# Fitting a nanobody to a DsrE family protein

How does a binder grip a surface that is partly nonpolar and partly charged? This mostly helical site on a DsrE family protein from Xanthomonadales sets a tryptophan and small alanines among acidic and basic side chains, so a partner has to match both shape and charge.

The target sequence: MIMRVSVMVLGAPAESSASRLALAVLEAAWAAGAELDTVFLYHKGTYAALNRARQNDEWRRWSQLASAAGLRCVVCRTAWLSQMGAAATEIVPPFRLGGLADWLGACERSDRVLRFGSLS

The starting nanobody: QVQLVESGGGLVQAGASLRLSCAASGSISSSNIYRMGWYRQAPGKQRELVAAITRDGGRINYADSVKGRFTISRDRAKNMVYLQMNSLKPEDTAVYYCNFWYLAGGRLDYSWGQGTQVTVSS

Predicted structure:
């Protein structure tokens, strides 16, 4: 069986290590021969997709996994709108808006599902 | 950072074959190179995976569009990866890039080549 991995990220890059740990795990998994399916940014994890985060090393790393491994970088629409307000609706590659249906699909396709971060 | 050099691109007619090569230069042990791949990017399109292979050859991936026509292989002793491209179609026209993921200084890193142009005329 080919190992397929998805992750959920709950914590903001500036406030926790959640996204850094998720990146490290996904990068190692890809290098070891795993397939990558989805990173789902939820709650404050959506902050990774802010325009001001584009200068962040983590943005480059998400982009590399998307291009090299086909990783789907999904930002929860409800969480995004709740955190950013209606005026800040633009999402740019590698990120796209999605919902819990995308996450459920990722879980169905994946052999390992991991969550990083807490709600605090 | 490991430098990667692609070669073997060119202009060919539909139905022809080309063999791309990618060499890792610099001081890196073959045991520290974990995954190698070929990618392509056509004008106005996103870069896409064409084929990838693990260090020991235990996992090989192909894009659906190239299955049965392209073969990825490696020379472990020389830190080289190859892409044999048969039955080329105009849709295969793109800049082809190689990408290596490797361990250097206890850290996982990656490098992209500069690319080699493949043009397939009808």
């Amino acid at each position: 069986m080919i190992m397929r991995v998805s992750v959920m990220v709950l914590g903001a890059p500036a406030e926790s290590s959640a996204s850094r740990l998720a990146l490290a795990v996904l990068e190692a998994a890809w290098a070891a021969g795993a397939e990558l399916d989805t990173v789902f940014l939820y709650h404050k994890g959506t902050y990774a997709a802010l325009n001001r985060a584009r200068q962040n090393d983590e943005w480059r790393r998400w982009s590399q996994l998307a291009s090299a491994a086909g990783l789907r970088c999904v930002v929860c629409r409800t969480a995004w709108l709740s955190q950013m307000g209606a005026a800040a609706t633009e999402i740019v590659p590698p990120f796209r808006l999605g919902g819990l249906a995308d996450w459920l699909g990722a879980c169905e396709r994946s052999d390992r599902v991991l969550r990083f971060g807490s709600l605090s | 950072q490991v430098q990667l050099v692609e070669s073997g691109g060119g202009l060919v007619q539909a139905g022809a074959s080309l063999r791309l090569s990618c060499a890792a230069s610099g001081s890196i042990s073959s045991s520290n190179i974990y995954r190698m791949g070929w990618y392509r990017q056509a004008p106005g399109k996103q870069r896409e995976l064409v084929a990838a292979i693990t260090r020991d050859g235990g996992r090989i991936n192909y894009a659906d569009s190239v299955k049965g026509r392209f073969t990825i292989s490696r020379d472990r002793a020389k830190n080289m990866v190859y892409l044999q491209m048969n039955s080329l179609k105009p849709e295969d026209t793109a800049v082809y890039y190689c990408n290596f993921w490797y361990l250097a200084g206890g850290r996982l890193d990656y490098s992209w080549g500069q690319g080699t142009q493949v043009t397939v005329s009808s």

All structures and outcomes here are model predictions, and none has been measured. Residues are numbered sequentially along each chain, not by an antibody scheme. Each round mutates the incumbent, the best design so far, which is replaced only when a variant improves on it.

## What happens with arginine 35 to leucine and arginine 59 to asparagine?

The pair brings a large predicted loss. In the incumbent, Arg35 of the CDR1 loop hydrogen-bonds to the backbone of target Trp30 and Ala34 and lies against Trp30, Ala31 and Gly33. Arg59, in CDR2, touches target Ile2. The variant cannot be placed reliably, and neither mutation can be blamed alone.

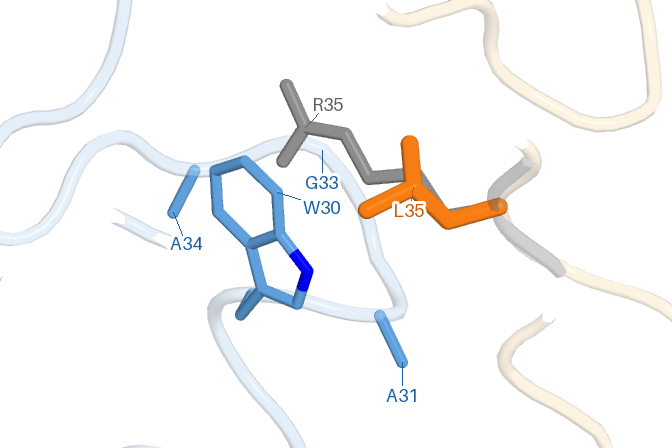
Arginine 35 to leucine, overlaid on the incumbent's pose near target Trp30, Ala31, Gly33 and Ala34, with the old side chain gray, the new orange and the target blue. Throughout, dashed lines are the polar contacts of just the one model drawn; a bond that most other predictions lack is treated as absent in the text.

## How does arginine 35 to lysine fare?

Predicted affinity falls sharply, and the model finds no convincing pose. Lysine keeps the positive charge but lacks arginine's flat guanidinium group, whose several hydrogen-bond donors probably suit the target's backbone oxygens.

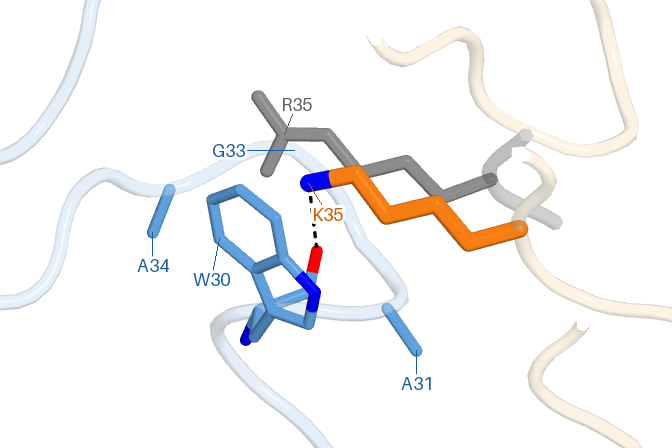
Arginine 35 to lysine beside target Trp30, Ala31, Gly33 and Ala34.

## What about asparagine 99 to valine with tyrosine 110 to leucine?

This variant is far less likely to bind, by the model. In CDR3, Asn99 only grazes target Ala68, while Tyr110 hydrogen-bonds to target Arg60 and rests on Gln64. Both replacements remove polar groups, but without a dependable pose the cause stays open.

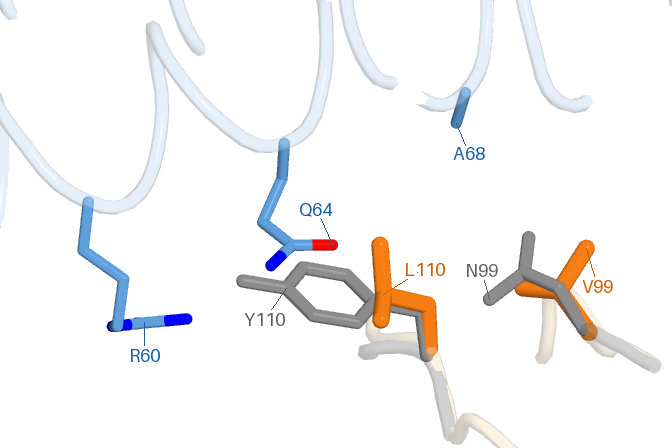
Asparagine 99 to valine and tyrosine 110 to leucine, overlaid on the incumbent's pose near target Arg60, Gln64 and Ala68.

## What do tyrosine 34 to asparagine and arginine 55 to lysine do?

Together they are predicted to be neutral, so the incumbent stays. The smaller Asn34 in CDR1 still meets target Ala31, and CDR2 position 55 has no lasting contact either way. Binder Trp101 and Trp112 pick up packing against target Gln64, with no net benefit.

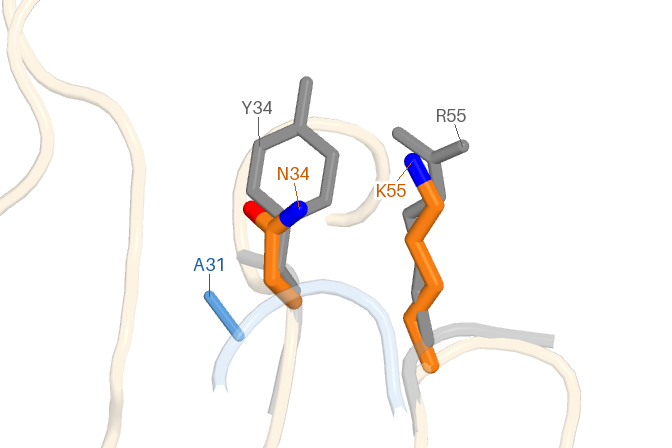
Tyrosine 34 to asparagine and arginine 55 to lysine, with target Ala31.

## And tyrosine 34 to arginine?

This is a predicted gain, and Arg34 is carried forward. It sits against target Ala31 as tyrosine does, while framework Trp112 adds packing against target Gln64. That addition also appears in the previous, neutral round, so the contacts do not explain the gain.

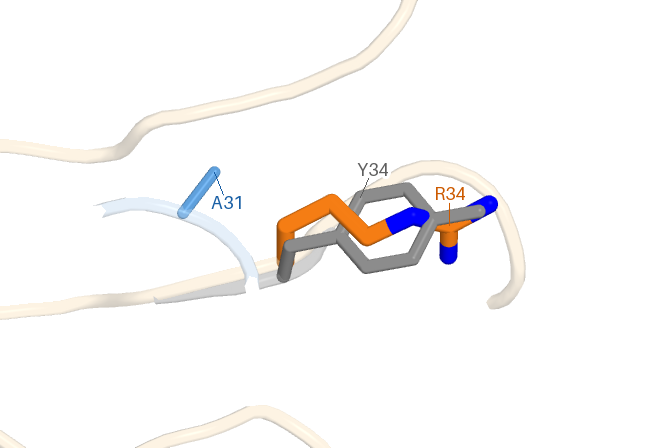
Tyrosine 34 to arginine beside target Ala31.

## What follows from arginine 34 to proline?

The mutation is predicted to be strongly deleterious. Proline still touches target Ala31, but the interface shifts. Despite some new contacts, binder Arg35 leaves target Ala31, binder Trp101 leaves target Glu27, and binder Trp112 loses its hydrogen bond to target Gln64. Proline's constrained backbone may distort CDR1.

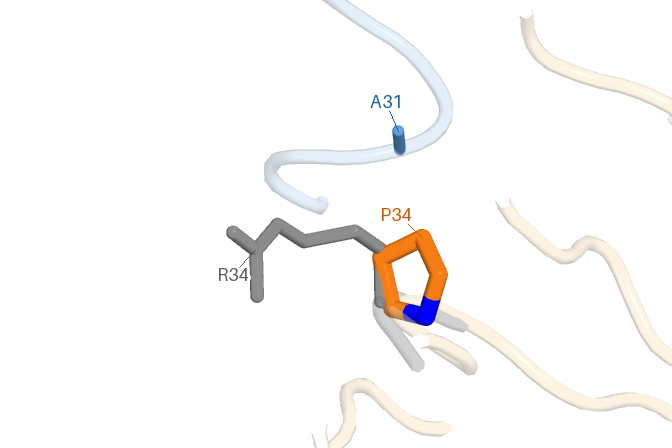
Arginine 34 to proline beside target Ala31.

## How do arginine 35 to tyrosine and aspartate 109 to glutamate fare?

Predicted affinity drops steeply, with no trustworthy pose. The incumbent's Arg35 now has a salt bridge to target Glu35 alongside its backbone hydrogen bonds, a combination tyrosine cannot reproduce. Asp109 in CDR3 has no stable contact, which casts suspicion on position 35 without isolating it.

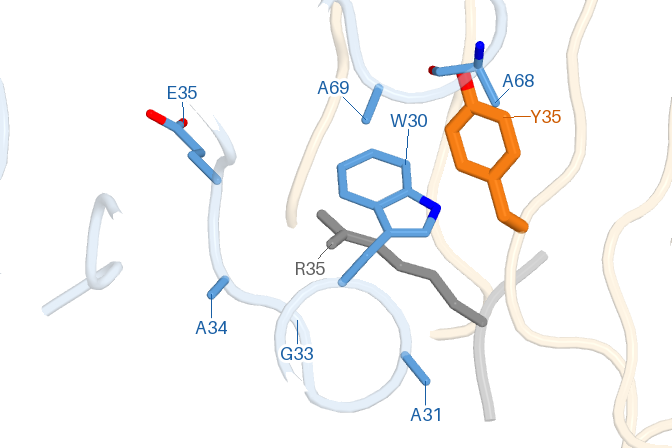
Arginine 35 to tyrosine among target residues including Trp30, Ala34 and Glu35.

## What about alanine 52 to phenylalanine with arginine 59 to proline?

These CDR2 mutations give a predicted loss. Position 52 trades contact with target Trp30 for Gly33. Pro59 still lies against target Ile2 and Gly33 but lacks arginine's hydrogen bond to the Met1 backbone. Binder Arg34 and Arg35 each shed a contact, while binder Arg107 approaches target Asp57 and Arg60. Added bulk, added rigidity or both may reseat the nanobody.

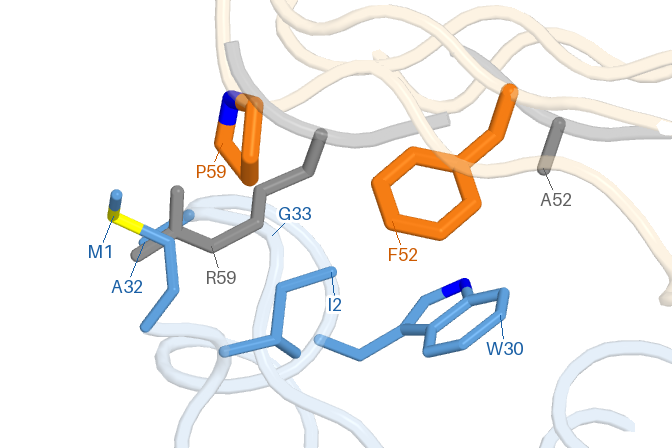
Alanine 52 to phenylalanine and arginine 59 to proline near target Met1, Ile2, Trp30 and Gly33.

## What does alanine 52 to isoleucine do?

By the model, binding becomes much less likely. Isoleucine keeps alanine's contact with target Trp30, while binder Trp101 gains target Ala68 and binder Trp112 stops packing against target Gln64. These modest shifts hardly explain so large a loss, though a branched side chain may crowd this spot.

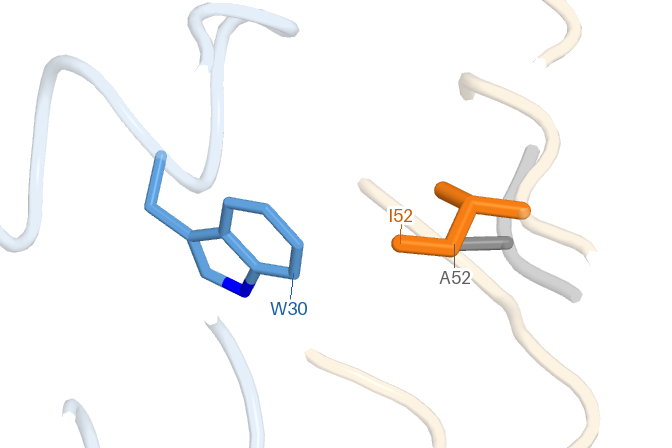
Alanine 52 to isoleucine beside target Trp30.

## How does glycine 57 to arginine turn out?

Predicted affinity falls. Neither residue at this CDR2 position holds on to the target, yet packing is lost between binder Ala52 and target Trp30, and between binder Trp112 and target Gln64. Glycine may permit a loop shape that arginine disfavors.

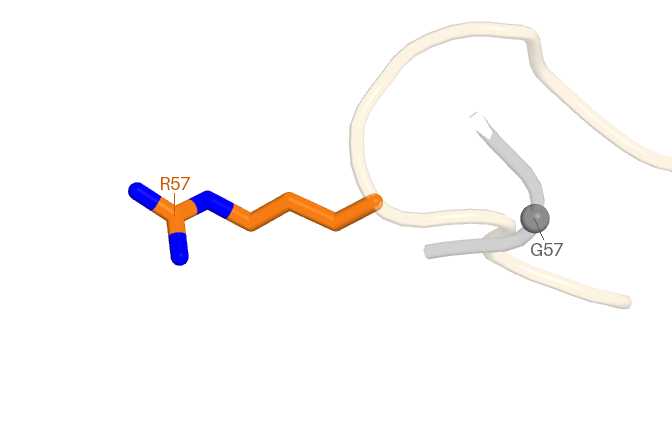
Glycine 57 to arginine, with the old binder overlaid on the new pose and no target residue close enough to draw.

## What happens with arginine 59 to isoleucine and tyrosine 110 to alanine?

The pair is predicted to be beneficial, and both join the incumbent. Ile59 stays against target Ile2 and Gly33 without the hydrogen bond to Met1. Ala110 gives up the bond to target Arg60 and only brushes Gln64.

Among other shifts, binder Trp101 reaches target Ala68, and binder Arg107 forms a salt bridge with target Asp57, though near the like-charged Arg60. CDR3 may be settling differently, but this round cannot apportion the credit.

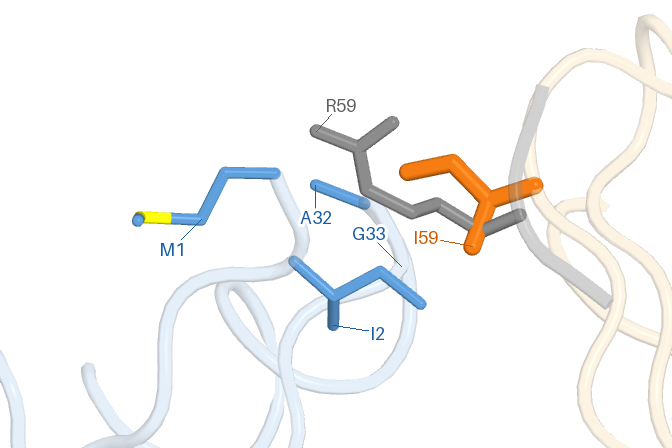
Arginine 59 to isoleucine near target Met1, Ile2, Ala32 and Gly33.

## What about alanine 110 back to tyrosine?

The reversal is a predicted loss. Tyrosine regains its hydrogen bond to target Arg60 and its packing against Gln64, but two salt bridges disappear: binder Arg107 to target Asp57, and binder Asp109 to target Arg60. Alanine is therefore preferred in this background, plausibly because it leaves room for those pairs.

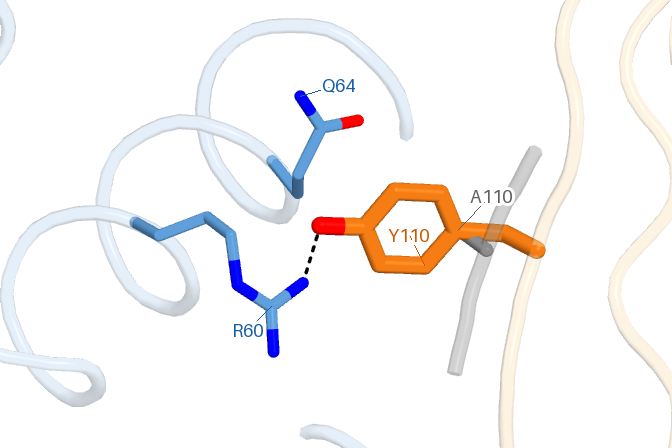
Alanine 110 to tyrosine beside target Arg60 and Gln64.

## How does arginine 34 to tryptophan fare?

Predicted affinity is essentially unchanged, and Arg34 stays. Both side chains lean on target Ala31. Since an uncharged ring does about as well, positive charge seems unnecessary here.

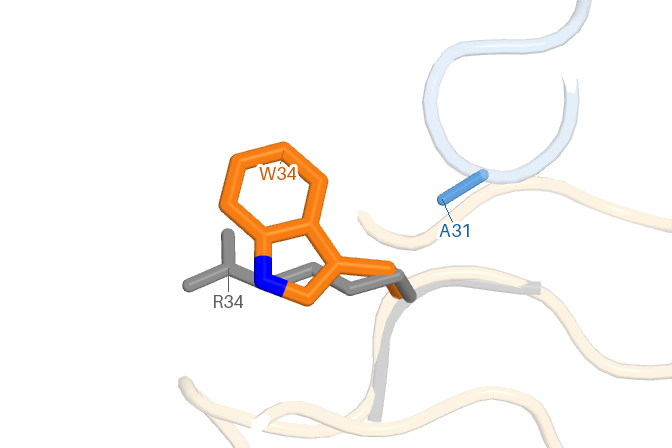
Arginine 34 to tryptophan beside target Ala31.

## What do arginine 34 to methionine and arginine 35 to valine do?

They cause a large predicted loss and leave no credible pose. In the incumbent, Arg34 touches target Ala31, and Arg35 donates hydrogen bonds to the target backbone that valine's side chain cannot supply. Earlier rounds make position 35 the likelier cause, though the two change together.

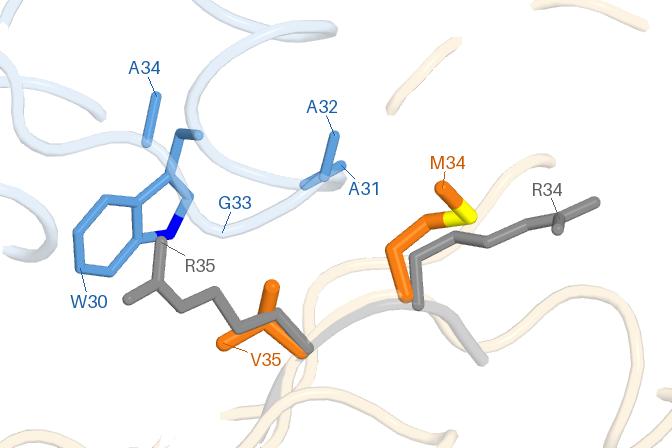
Arginine 34 to methionine and arginine 35 to valine, overlaid on the incumbent's pose near target Trp30 through Ala34.

## What follows from threonine 54 to glycine?

Predicted affinity rises, and Gly54 is kept. Threonine in CDR2 only skims target Ala31, Ala32 and Gly33, and glycine makes no persistent contact. Binder Arg35, Ile60 and Arg107 gain packing against target Ala31, Gly33 and Arg61, respectively. Meanwhile, binder Arg35 releases target Gly33 and Ala34, and binder Ile59 leaves target Ile2. The benefit looks indirect, perhaps from extra room or flexibility.

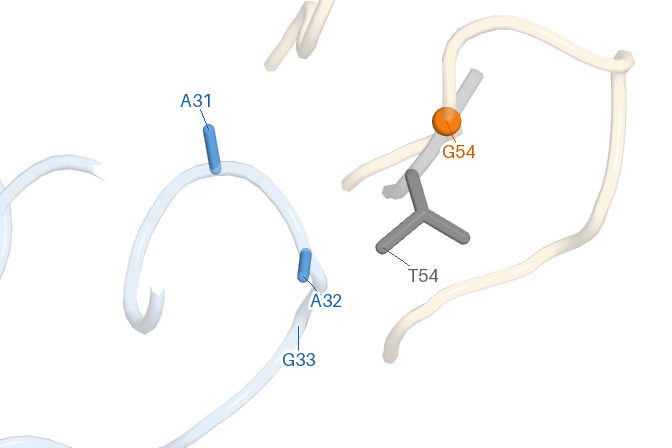
Threonine 54 to glycine near target Ala31, Ala32 and Gly33.

## How does tryptophan 101 to phenylalanine turn out?

It is predicted to be strongly deleterious. Trp101 in CDR3 spans target Trp30, Gln64, Leu65 and Ala68, whereas phenylalanine reaches only Glu27 and Trp30. The backbone of binder Ala110 also loses a hydrogen bond to target Gln64. The smaller ring apparently cannot bridge the two helical stretches.

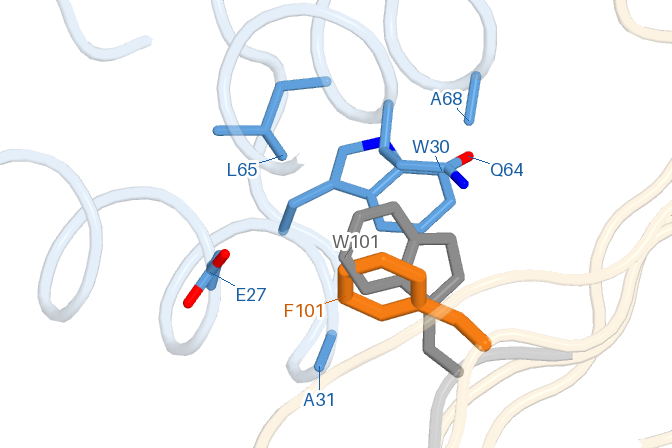
Tryptophan 101 to phenylalanine among target Glu27, Trp30, Gln64, Leu65 and Ala68.

## What this target wants

The best design combines tyrosine 34 to arginine, threonine 54 to glycine, arginine 59 to isoleucine and tyrosine 110 to alanine. By the model, it is far more likely to bind than the start, and its interface is confidently predicted.

Its sequence: QVQLVESGGGLVQAGASLRLSCAASGSISSSNIRRMGWYRQAPGKQRELVAAIGRDGGIINYADSVKGRFTISRDRAKNMVYLQMNSLKPEDTAVYYCNFWYLAGGRLDASWGQGTQVTVSS

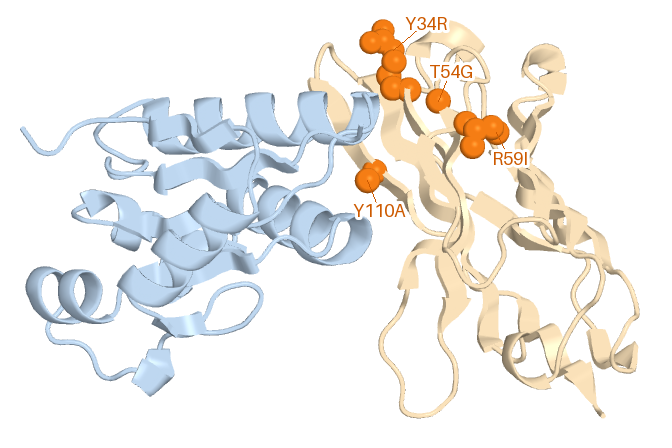
The whole final complex, with the target pale blue, the binder pale orange and side chains that differ from the start as orange spheres.

The predictions favor two anchors on the binder: arginine at 35, bonding to the backbone of target Trp30, and tryptophan at 101, covering the patch from target Trp30 to Ala68. Even conservative replacements at either bring large predicted losses.

Around them, binder Arg107 and Asp109 pair with target Asp57 and Arg60. Binder Leu108 lies against target Glu27 and Ala31, while framework Tyr39 and Trp112 hydrogen-bond to the target's Ala68 backbone and Gln64. None of these supporting residues is mutated alone, so their roles rest on the modelled structure.

The predictions also favor small binder residues: alanine at 52 and 110, and glycine at 54 and 57. Position 34 accepts varied side chains, but proline is best avoided there. So is bulk at 110, where a direct hydrogen bond comes at the expense of neighboring salt bridges.